Biochemist: The target is HicA, the toxin of a Corynebacterium toxin-antitoxin system: MTRGFPTCSYKKIERIVRKYAGDPLRCNGSHCTYESPLNGKRFTLPKRAKDFKTHTVRKILVKDLGLSVEQAIQEVS

The starting antibody Fv, with heavy (HC) and light (LC) chains each numbered sequentially, is: VH: QVQLVQSGAEVKKPGASVKVSCKASGYTSTDYTVNWMRQAPGQGLEWMGWIDSNDLSTTYADKFQGRVTFTLDTSISTAYMELSRLRSDDTAVYYCARTEPDVEDDEMTTIWGQGTLVTVSS VL: DVVMTQSPLSLPVTLGQPASISCRSSQSLSNEGFNAVVHWYLQKPGQSPQLLIYEVPYRASGVPDRFSGSGSGTDFTLKISRVEAEDVGVYYCMQDDVTPNTFGQGTKLEIK

Structure prediction before any mutation:
């Protein structure tokens, strides 16, 4: 982890996640579960009004979704 | 409450190796990093590298490349740092620090172990 | 390696007064518009370091709001609005943007 990320709204993160992972497997209230084809991981994306902090954006896109750091930066830029 | 407990102080001769353990308790996350730092007596902090819990990938500062190895046993929540070919200027307190992101709360936590003094003397 | 230079290295402060610590990197950290991955730690006498500010300007959980971090590019600042006795120790900035991670030299804060 050697590079900063921007903050990002839930709506933008959801759009990126759907682009790679498609529709969620299920939603339970404000929490939707996705499965990424890039790494086979399931993860939950919590809907919220406040933008996600930089480390959370990085965690979702790189660790959970499986984008490379370069791909993730390109998507949020 | 999260705690990191490190193994006890060690006295070593030049040329030997040392292995410091760092055991975590109170954690439930499987997504974290463990960083290793050291602090020579009366000096500042120096980063040695980190290990990622997901893929066990490591990154070492160039200064330590070839002499240091990080490992992680996730079944017992314990990280290890082994430093070989010790020199007198490796005398320092060695720290582990564990960092976890929390997507739900949009937080990042970092907790440090208590430190392990390694003394290298002839 | 990125060199992080702290100023001042020794900071005597009267209780209740503000304090400010500067940290400058030898190269710009992160692109403009992104948060720099710069952290601040406090090492109280005889203790392990503890996180104060992560990925400036975020305050770590449990850290009093009299602590604040700011800055971008090459210049970063930690401020304490009113110094208390428990704030004594050595403050370190660290960049986590460019491998290898590097610390500043430390700033020793003392009550005068």
């Amino acid at each position: 982890m050697t590079r900063g990320f921007p903050t990002c709204s839930y709506k933008k993160i959801e759009r990126i996640v759907r682009k790679y992972a498609g529709d969620p497997l299920r939603c339970n209230g404000s929490h939707c579960t996705y499965e990424s084809p890039l790494n086979g991981k399931r993860f939950t994306l919590p809907k919220r009004a406040k933008d996600f902090k930089t480390h959370t954006v990085r965690k979702i896109l790189v660790k959970d979704l499986g984008l490379s750091v370069e791909q993730a930066i390109q998507e949020v830029s | 409450q999260v705690q990191l407990v490190q193994s006890g102080a060690e006295v070593k001769k030049p040329g030997a190796s040392v292995k410091v353990s760092c055991k975590a308790s109170g954690y439930t996350s499987t997504d974290y990093t463990v960083n290793w730092m050291r602090q020579a007596p009366g000096q500042g902090l120096e980063w040695m590298g980190w290990i990622d819990s997901n893929d066990l990938s490591t990154t070492y500062a160039d200064k330590f490349q070839g002499r240091v190895t990080f490992t992680l046993d996730t079944s017992i929540s314990t990280a290890y740092m082994e430093l070989s070919r010790l020199r007198s200027d490796d005398t320092a307190v060695y720290y582990c620090a564990r960092t976890e992101p929390d997507v739900e709360d949009d937080e990042m936590t970092t907790i440090w172990g208590q430190g392990t003094l390694v003394t290298v003397s002839s | 390696d990125v060199v992080m230079t702290q100023s001042p290295l020794s900071l005597p402060v009267t209780l209740g007064q503000p304090a400010s610590i500067s940290c400058r990197s030898s190269q710009s950290l992160s692109n403009e518009g992104f948060n720099a991955v710069v952290h601040w730690y406090l090492q109280k006498p005889g203790q392990s370091p503890q996180l104060l500010i992560y990925e400036v300007p975020y305050r770590a959980s449990g850290v009093p709001d009299r602590f604040s971090g700011s800055g971008s590019g090459t210049d970063f600042t930690l401020k304490i609005s009113r110094v208390e006795a428990e704030d004594v120790g050595v403050y370190y900035c660290m960049q986590d943007d460019v491998t290898p991670n590097t610390f500043g030299q430390g700033t020793k804060l003392e009550i005068k």

Structural biologist: All structures and effects on binding here are a prediction model's presumably reasonable guesses, not measurements.

Biochemist: What does HC V103→A do?

Structural biologist: It is predicted to be very harmful. This CDR-H3 valine nestles among target P46, T56, K59 and I60, and with alanine the antibody has no reliable placement. The branched side chain probably fills a hydrophobic patch that a methyl group cannot cover.

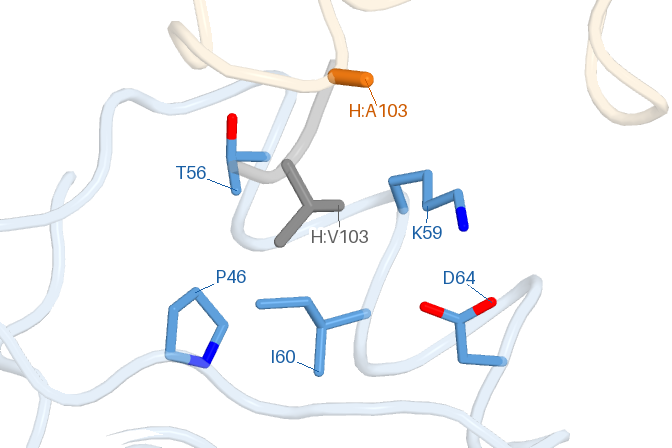
HC V103→A overlaid on the parent pose near target P46, T56, K59 and I60, with the old side chain gray, the new orange and target residues blue. In every panel, a dashed line is a polar contact in that particular model; the description keeps to bonds found in a majority of the models.

Biochemist: And HC D106→S with LC F34→A?

Structural biologist: That mutant is far less likely to bind, by the model. In CDR-H3, HC D106 forms a salt bridge with target R48 and hydrogen bonds to target K53 and T56. In CDR-L1, LC F34 rests against target F5, P6 and I73. No dependable pose emerges, and losing either the charge or the ring could be responsible.

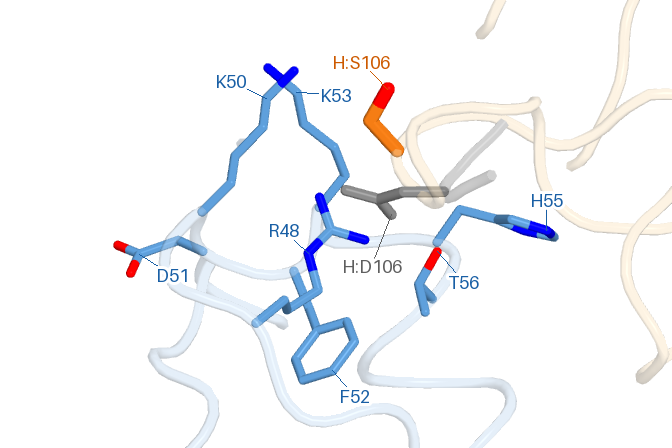
HC D106→S beside target R48, F52, K53 and T56.

Biochemist: How about HC D106→R with LC V98→W?

Structural biologist: The pair is predicted to be severely harmful, leaving the docking uncertain. Arginine would plausibly repel target R48, which the aspartate attracts. However, LC V98 in CDR-L3 only grazes target T2, and a bulky tryptophan there may contribute too.

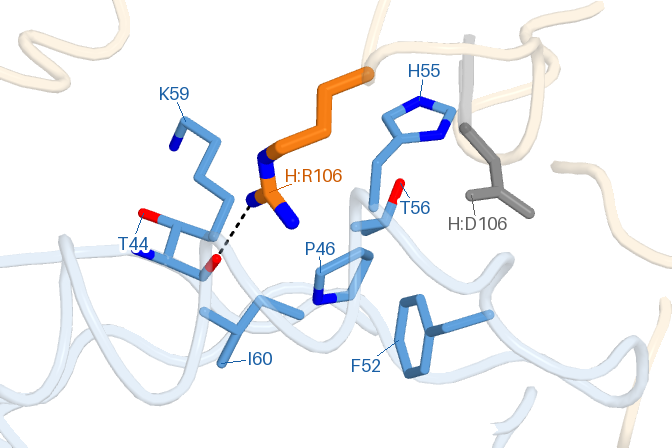
HC D106→R with target P46, F52, H55 and T56.

Biochemist: What about HC N54→Q with LC D96→E?

Structural biologist: The modelled interface improves, and this becomes the parent sequence. Both original residues make only glancing contact. Now HC Q54 in CDR-H2 hydrogen bonds to target K41, and LC E96 in CDR-L3 lies against target T2, although some contacts elsewhere fade. An extra methylene apparently gives each more reach, but neither can be credited alone.

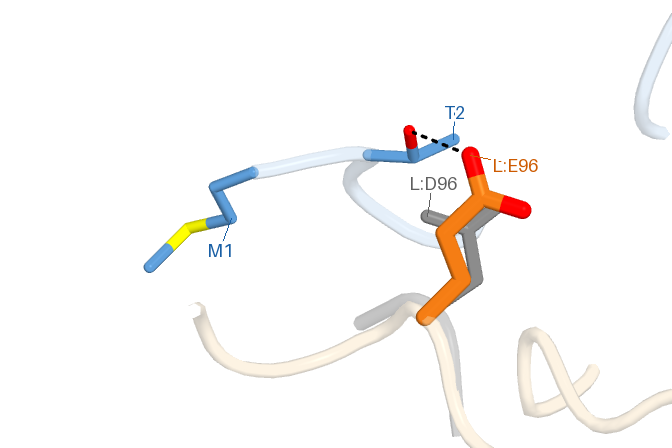
LC D96→E beside target M1 and T2.

Biochemist: Next door, what happens with LC D97→S?

Structural biologist: It is predicted to be helpful and is carried forward. Both side chains merely brush the target's N-terminus, so direct contacts explain little. CDR-L1 seems to resettle: LC N35 trades contact with target T54 for a backbone hydrogen bond to target G4, and LC F34 exchanges target P6 for R3 and V69.

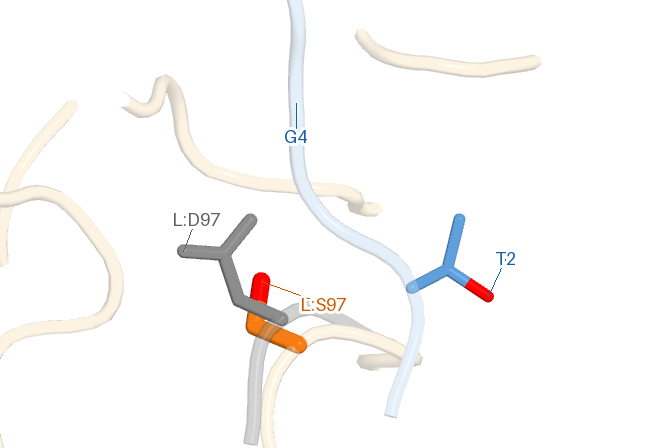
LC D97→S near target T2 and G4.

Biochemist: And HC E107→S together with LC Y54→N?

Structural biologist: By the model, binding becomes much less likely. HC E107 pairs its charge with target K53, while LC Y54, a framework residue, hydrogen bonds to that lysine and leans on target H55. The mutant cannot be placed with confidence. The shorter side chains presumably fall short of these partners, though their effects cannot be separated.

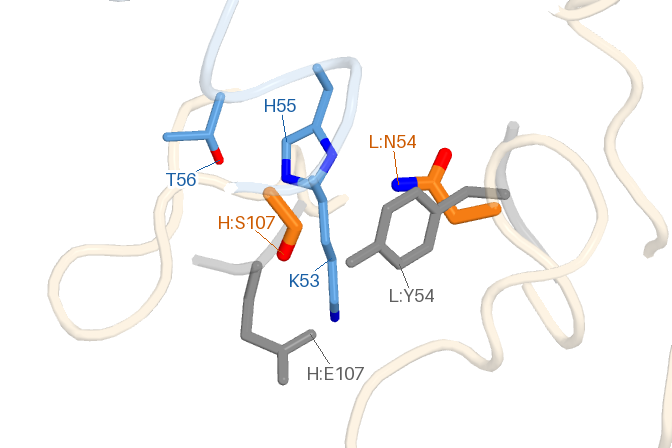
HC E107→S and LC Y54→N overlaid on the parent pose by target K53, H55 and T56.

Biochemist: What comes of LC Y58→T in CDR-L2?

Structural biologist: The modelled interface deteriorates sharply. Tyrosine covers target K53 and T54 and hydrogen bonds to the latter's backbone, whereas threonine touches only the lysine. HC E107 and LC Y54 also lose their polar links to that lysine, suggesting that the large ring helps organize this patch.

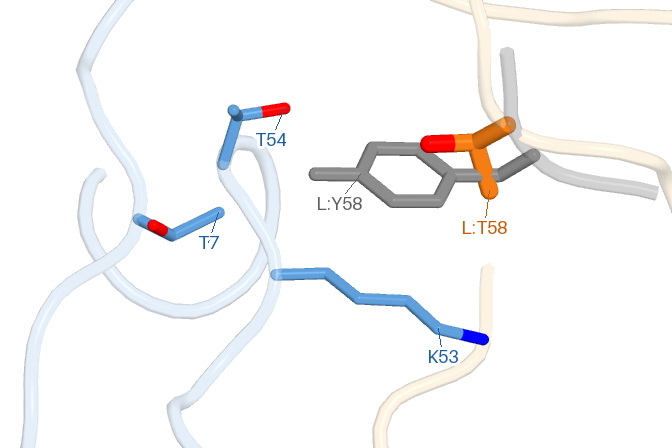
LC Y58→T beside target K53 and T54.

Biochemist: How does HC P101→D fare?

Structural biologist: This mutant is more likely to bind, by the model, and becomes the parent sequence. The CDR-H3 aspartate keeps proline's contact with target K59 and adds a hydrogen bond to target H55, while HC E107 loses its backbone bond to that histidine. A carboxylate probably suits these basic surroundings.

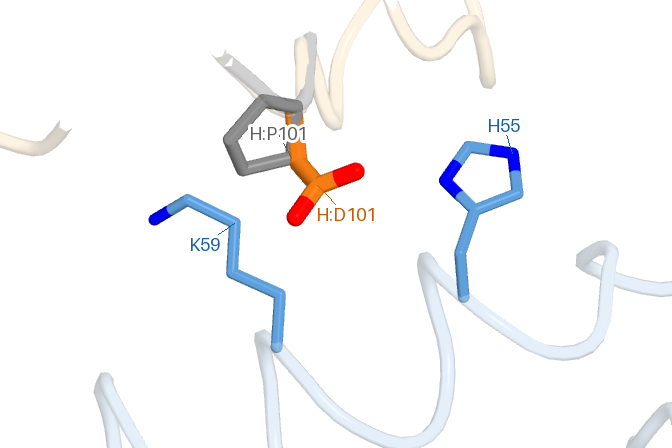
HC P101→D with target H55 and K59.

Biochemist: What about HC E104→H plus HC E107→W?

Structural biologist: Together they are predicted to be very harmful. HC H104 preserves the packing and hydrogen bond with target H31, but HC W107 gives up the salt bridge to target K53 and only skims target H55. Removing two negative charges from CDR-H3 may be costly against so basic a surface, as may the added bulk.

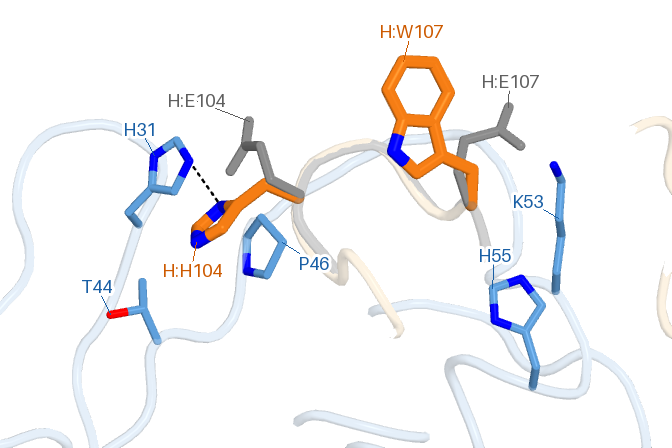
HC E104→H and HC E107→W near target H31, K53 and H55.

Biochemist: And HC T99→E with LC N35→P?

Structural biologist: The modelled interface deteriorates greatly, and the contacts do not say why. HC position 99 has no consistent target partner either way, and LC P35 actually sits more snugly against target G4 and F5. Proline might strain CDR-L1, or glutamate might disturb the base of CDR-H3.

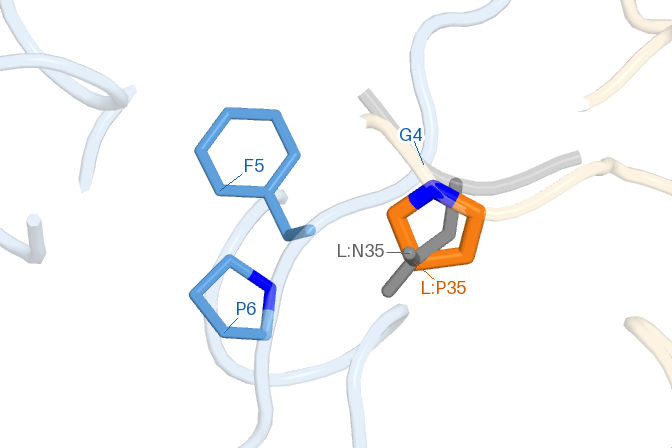
LC N35→P beside target G4, F5 and P6.

Biochemist: What do LC F34→I and LC Y58→S do together?

Structural biologist: They make binding far less likely, by the model. LC I34 retains target I73 and adds target G4. LC S58, however, loses target T54 and scarcely reaches target K53, whose salt bridge with HC E107 disappears. The resemblance to LC Y58→T points toward the missing tyrosine, without clearing the isoleucine.

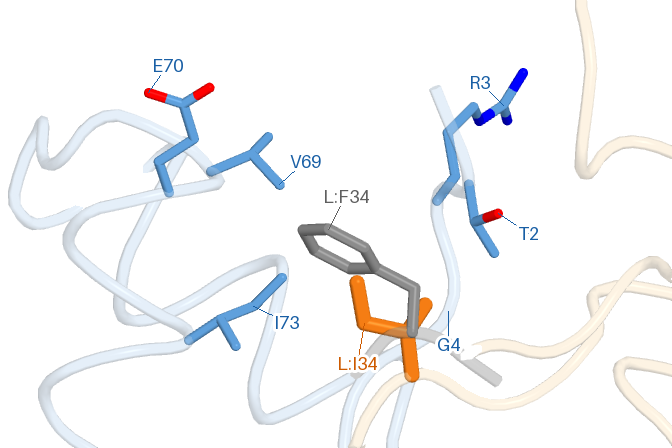
LC F34→I near target G4, V69 and I73.

Biochemist: How about HC D106→E?

Structural biologist: It is predicted to be strongly harmful. Glutamate keeps the bridge to target R48 and the hydrogen bonds, even adding a backbone bond to target H55, while HC E107 loses its bridge to target K53. Those changes hardly explain so large a penalty. Perhaps the site fits aspartate's length closely and the longer side chain strains the loop.

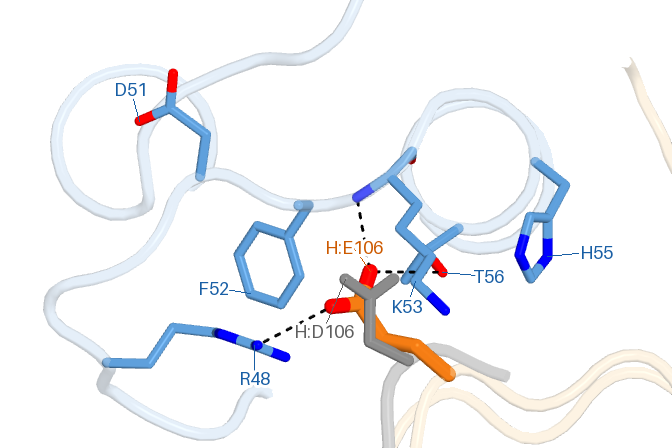
HC D106→E among target R48, F52, K53, H55 and T56.

Biochemist: And LC F34→Q?

Structural biologist: That is predicted to be harmless, with no clear gain, so the parent sequence stays. Phenylalanine's contact with target I73 gives way to packing against target R3 and G4 and a hydrogen bond to that arginine. The polar contacts seem to compensate for the hydrophobic one.

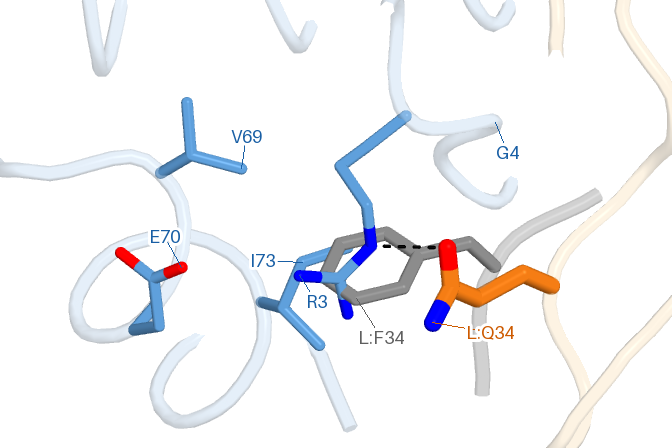
LC F34→Q near target R3, G4 and I73.

Biochemist: What about its neighbor, LC N35→Q?

Structural biologist: By the model, it is about as likely to bind as the parent sequence, which is retained. Asparagine by now only grazes target G4 and F5. Glutamine settles against that glycine, but its hydrogen bond joins the two backbones, so the longer side chain may add little.

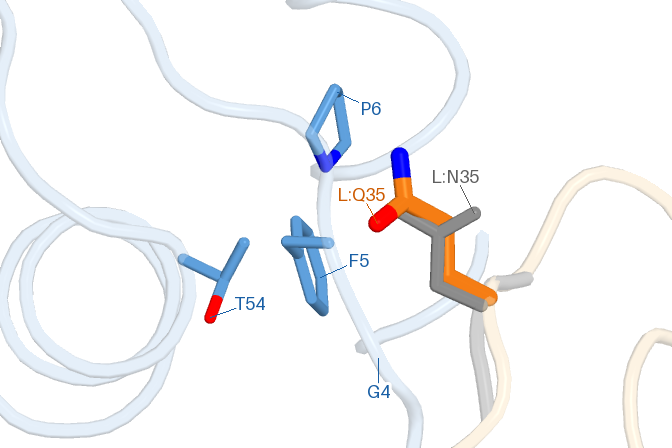
LC N35→Q beside target G4, F5, P6 and T54.

Biochemist: What happens with HC V103→W and HC D106→S?

Structural biologist: The combination is predicted to be highly harmful, and no trustworthy pose results. Tryptophan may overfill the valine's niche by target P46 and I60, while serine cannot form a salt bridge with target R48. Either could be enough.

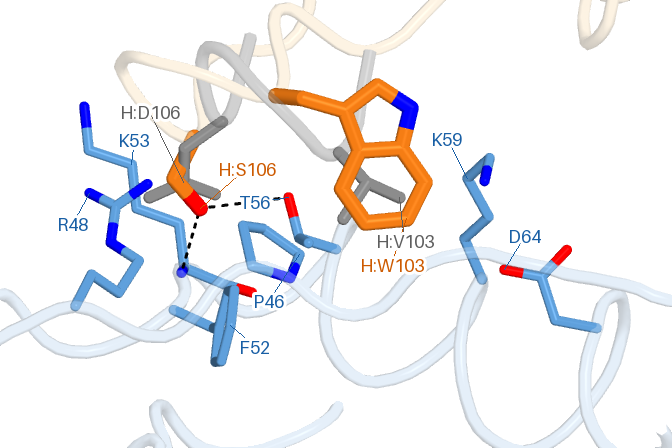
HC V103→W and HC D106→S with target P46, R48, K53, T56 and K59.

Biochemist: And HC M108→Q with LC S97→G?

Structural biologist: Here the modelled interface improves, and both substitutions are kept. HC Q108 rests on target H55 as methionine does, and LC G97 still just brushes target M1 and T2. LC Y58 gains contact with target H55, while HC E107 loses its bridge to target K53, so that bridge appears dispensable. The contacts do not reveal which substitution helps.

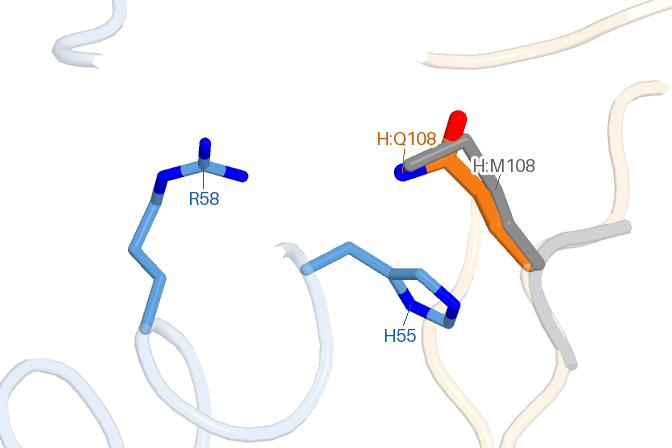
HC M108→Q beside target H55 and R58.

Biochemist: Which design comes out best overall?

Structural biologist: That last mutant, which is far more likely to bind than the start, by the model, and has a confidently predicted interface. It carries HC N54→Q, HC P101→D, HC M108→Q, LC D96→E and LC D97→G: VH: QVQLVQSGAEVKKPGASVKVSCKASGYTSTDYTVNWMRQAPGQGLEWMGWIDSQDLSTTYADKFQGRVTFTLDTSISTAYMELSRLRSDDTAVYYCARTEDDVEDDEQTTIWGQGTLVTVSS VL: DVVMTQSPLSLPVTLGQPASISCRSSQSLSNEGFNAVVHWYLQKPGQSPQLLIYEVPYRASGVPDRFSGSGSGTDFTLKISRVEAEDVGVYYCMQEGVTPNTFGQGTKLEIK

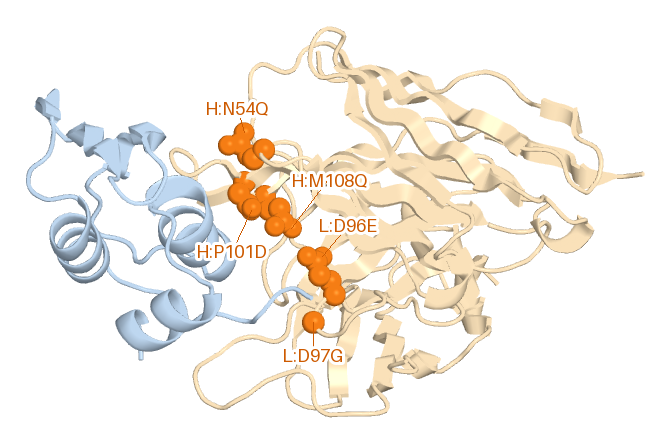
The whole final complex, with the target pale blue, the binder pale orange and side chains that differ from the start as orange spheres.

Biochemist: So what does this target want from a binder?

Structural biologist: The predictions favor an acidic CDR-H3 around a compact hydrophobic anchor: HC V103 against target P46, T56, K59 and I60, aspartate specifically at HC 106 for target R48, and HC D101 by target H55 and K59. HC D31 and HC D52 also pair with target lysines, though neither is varied. On the light chain, they favor LC Y58, and probably LC Y54, against target K53 through H55.

The edges look more adaptable. LC 34 accepts phenylalanine or glutamine, LC 35 either amide, and LC 97 does well small and neutral. HC Q54, LC E96 and HC Q108 are favored, but only on evidence from paired substitutions.

The predictions argue against shrinking HC V103, lengthening HC D106 or trimming LC Y58 and, less cleanly, against stripping CDR-H3 of its acids or crowding it with tryptophan. Extra contacts alone do not guarantee better predicted binding.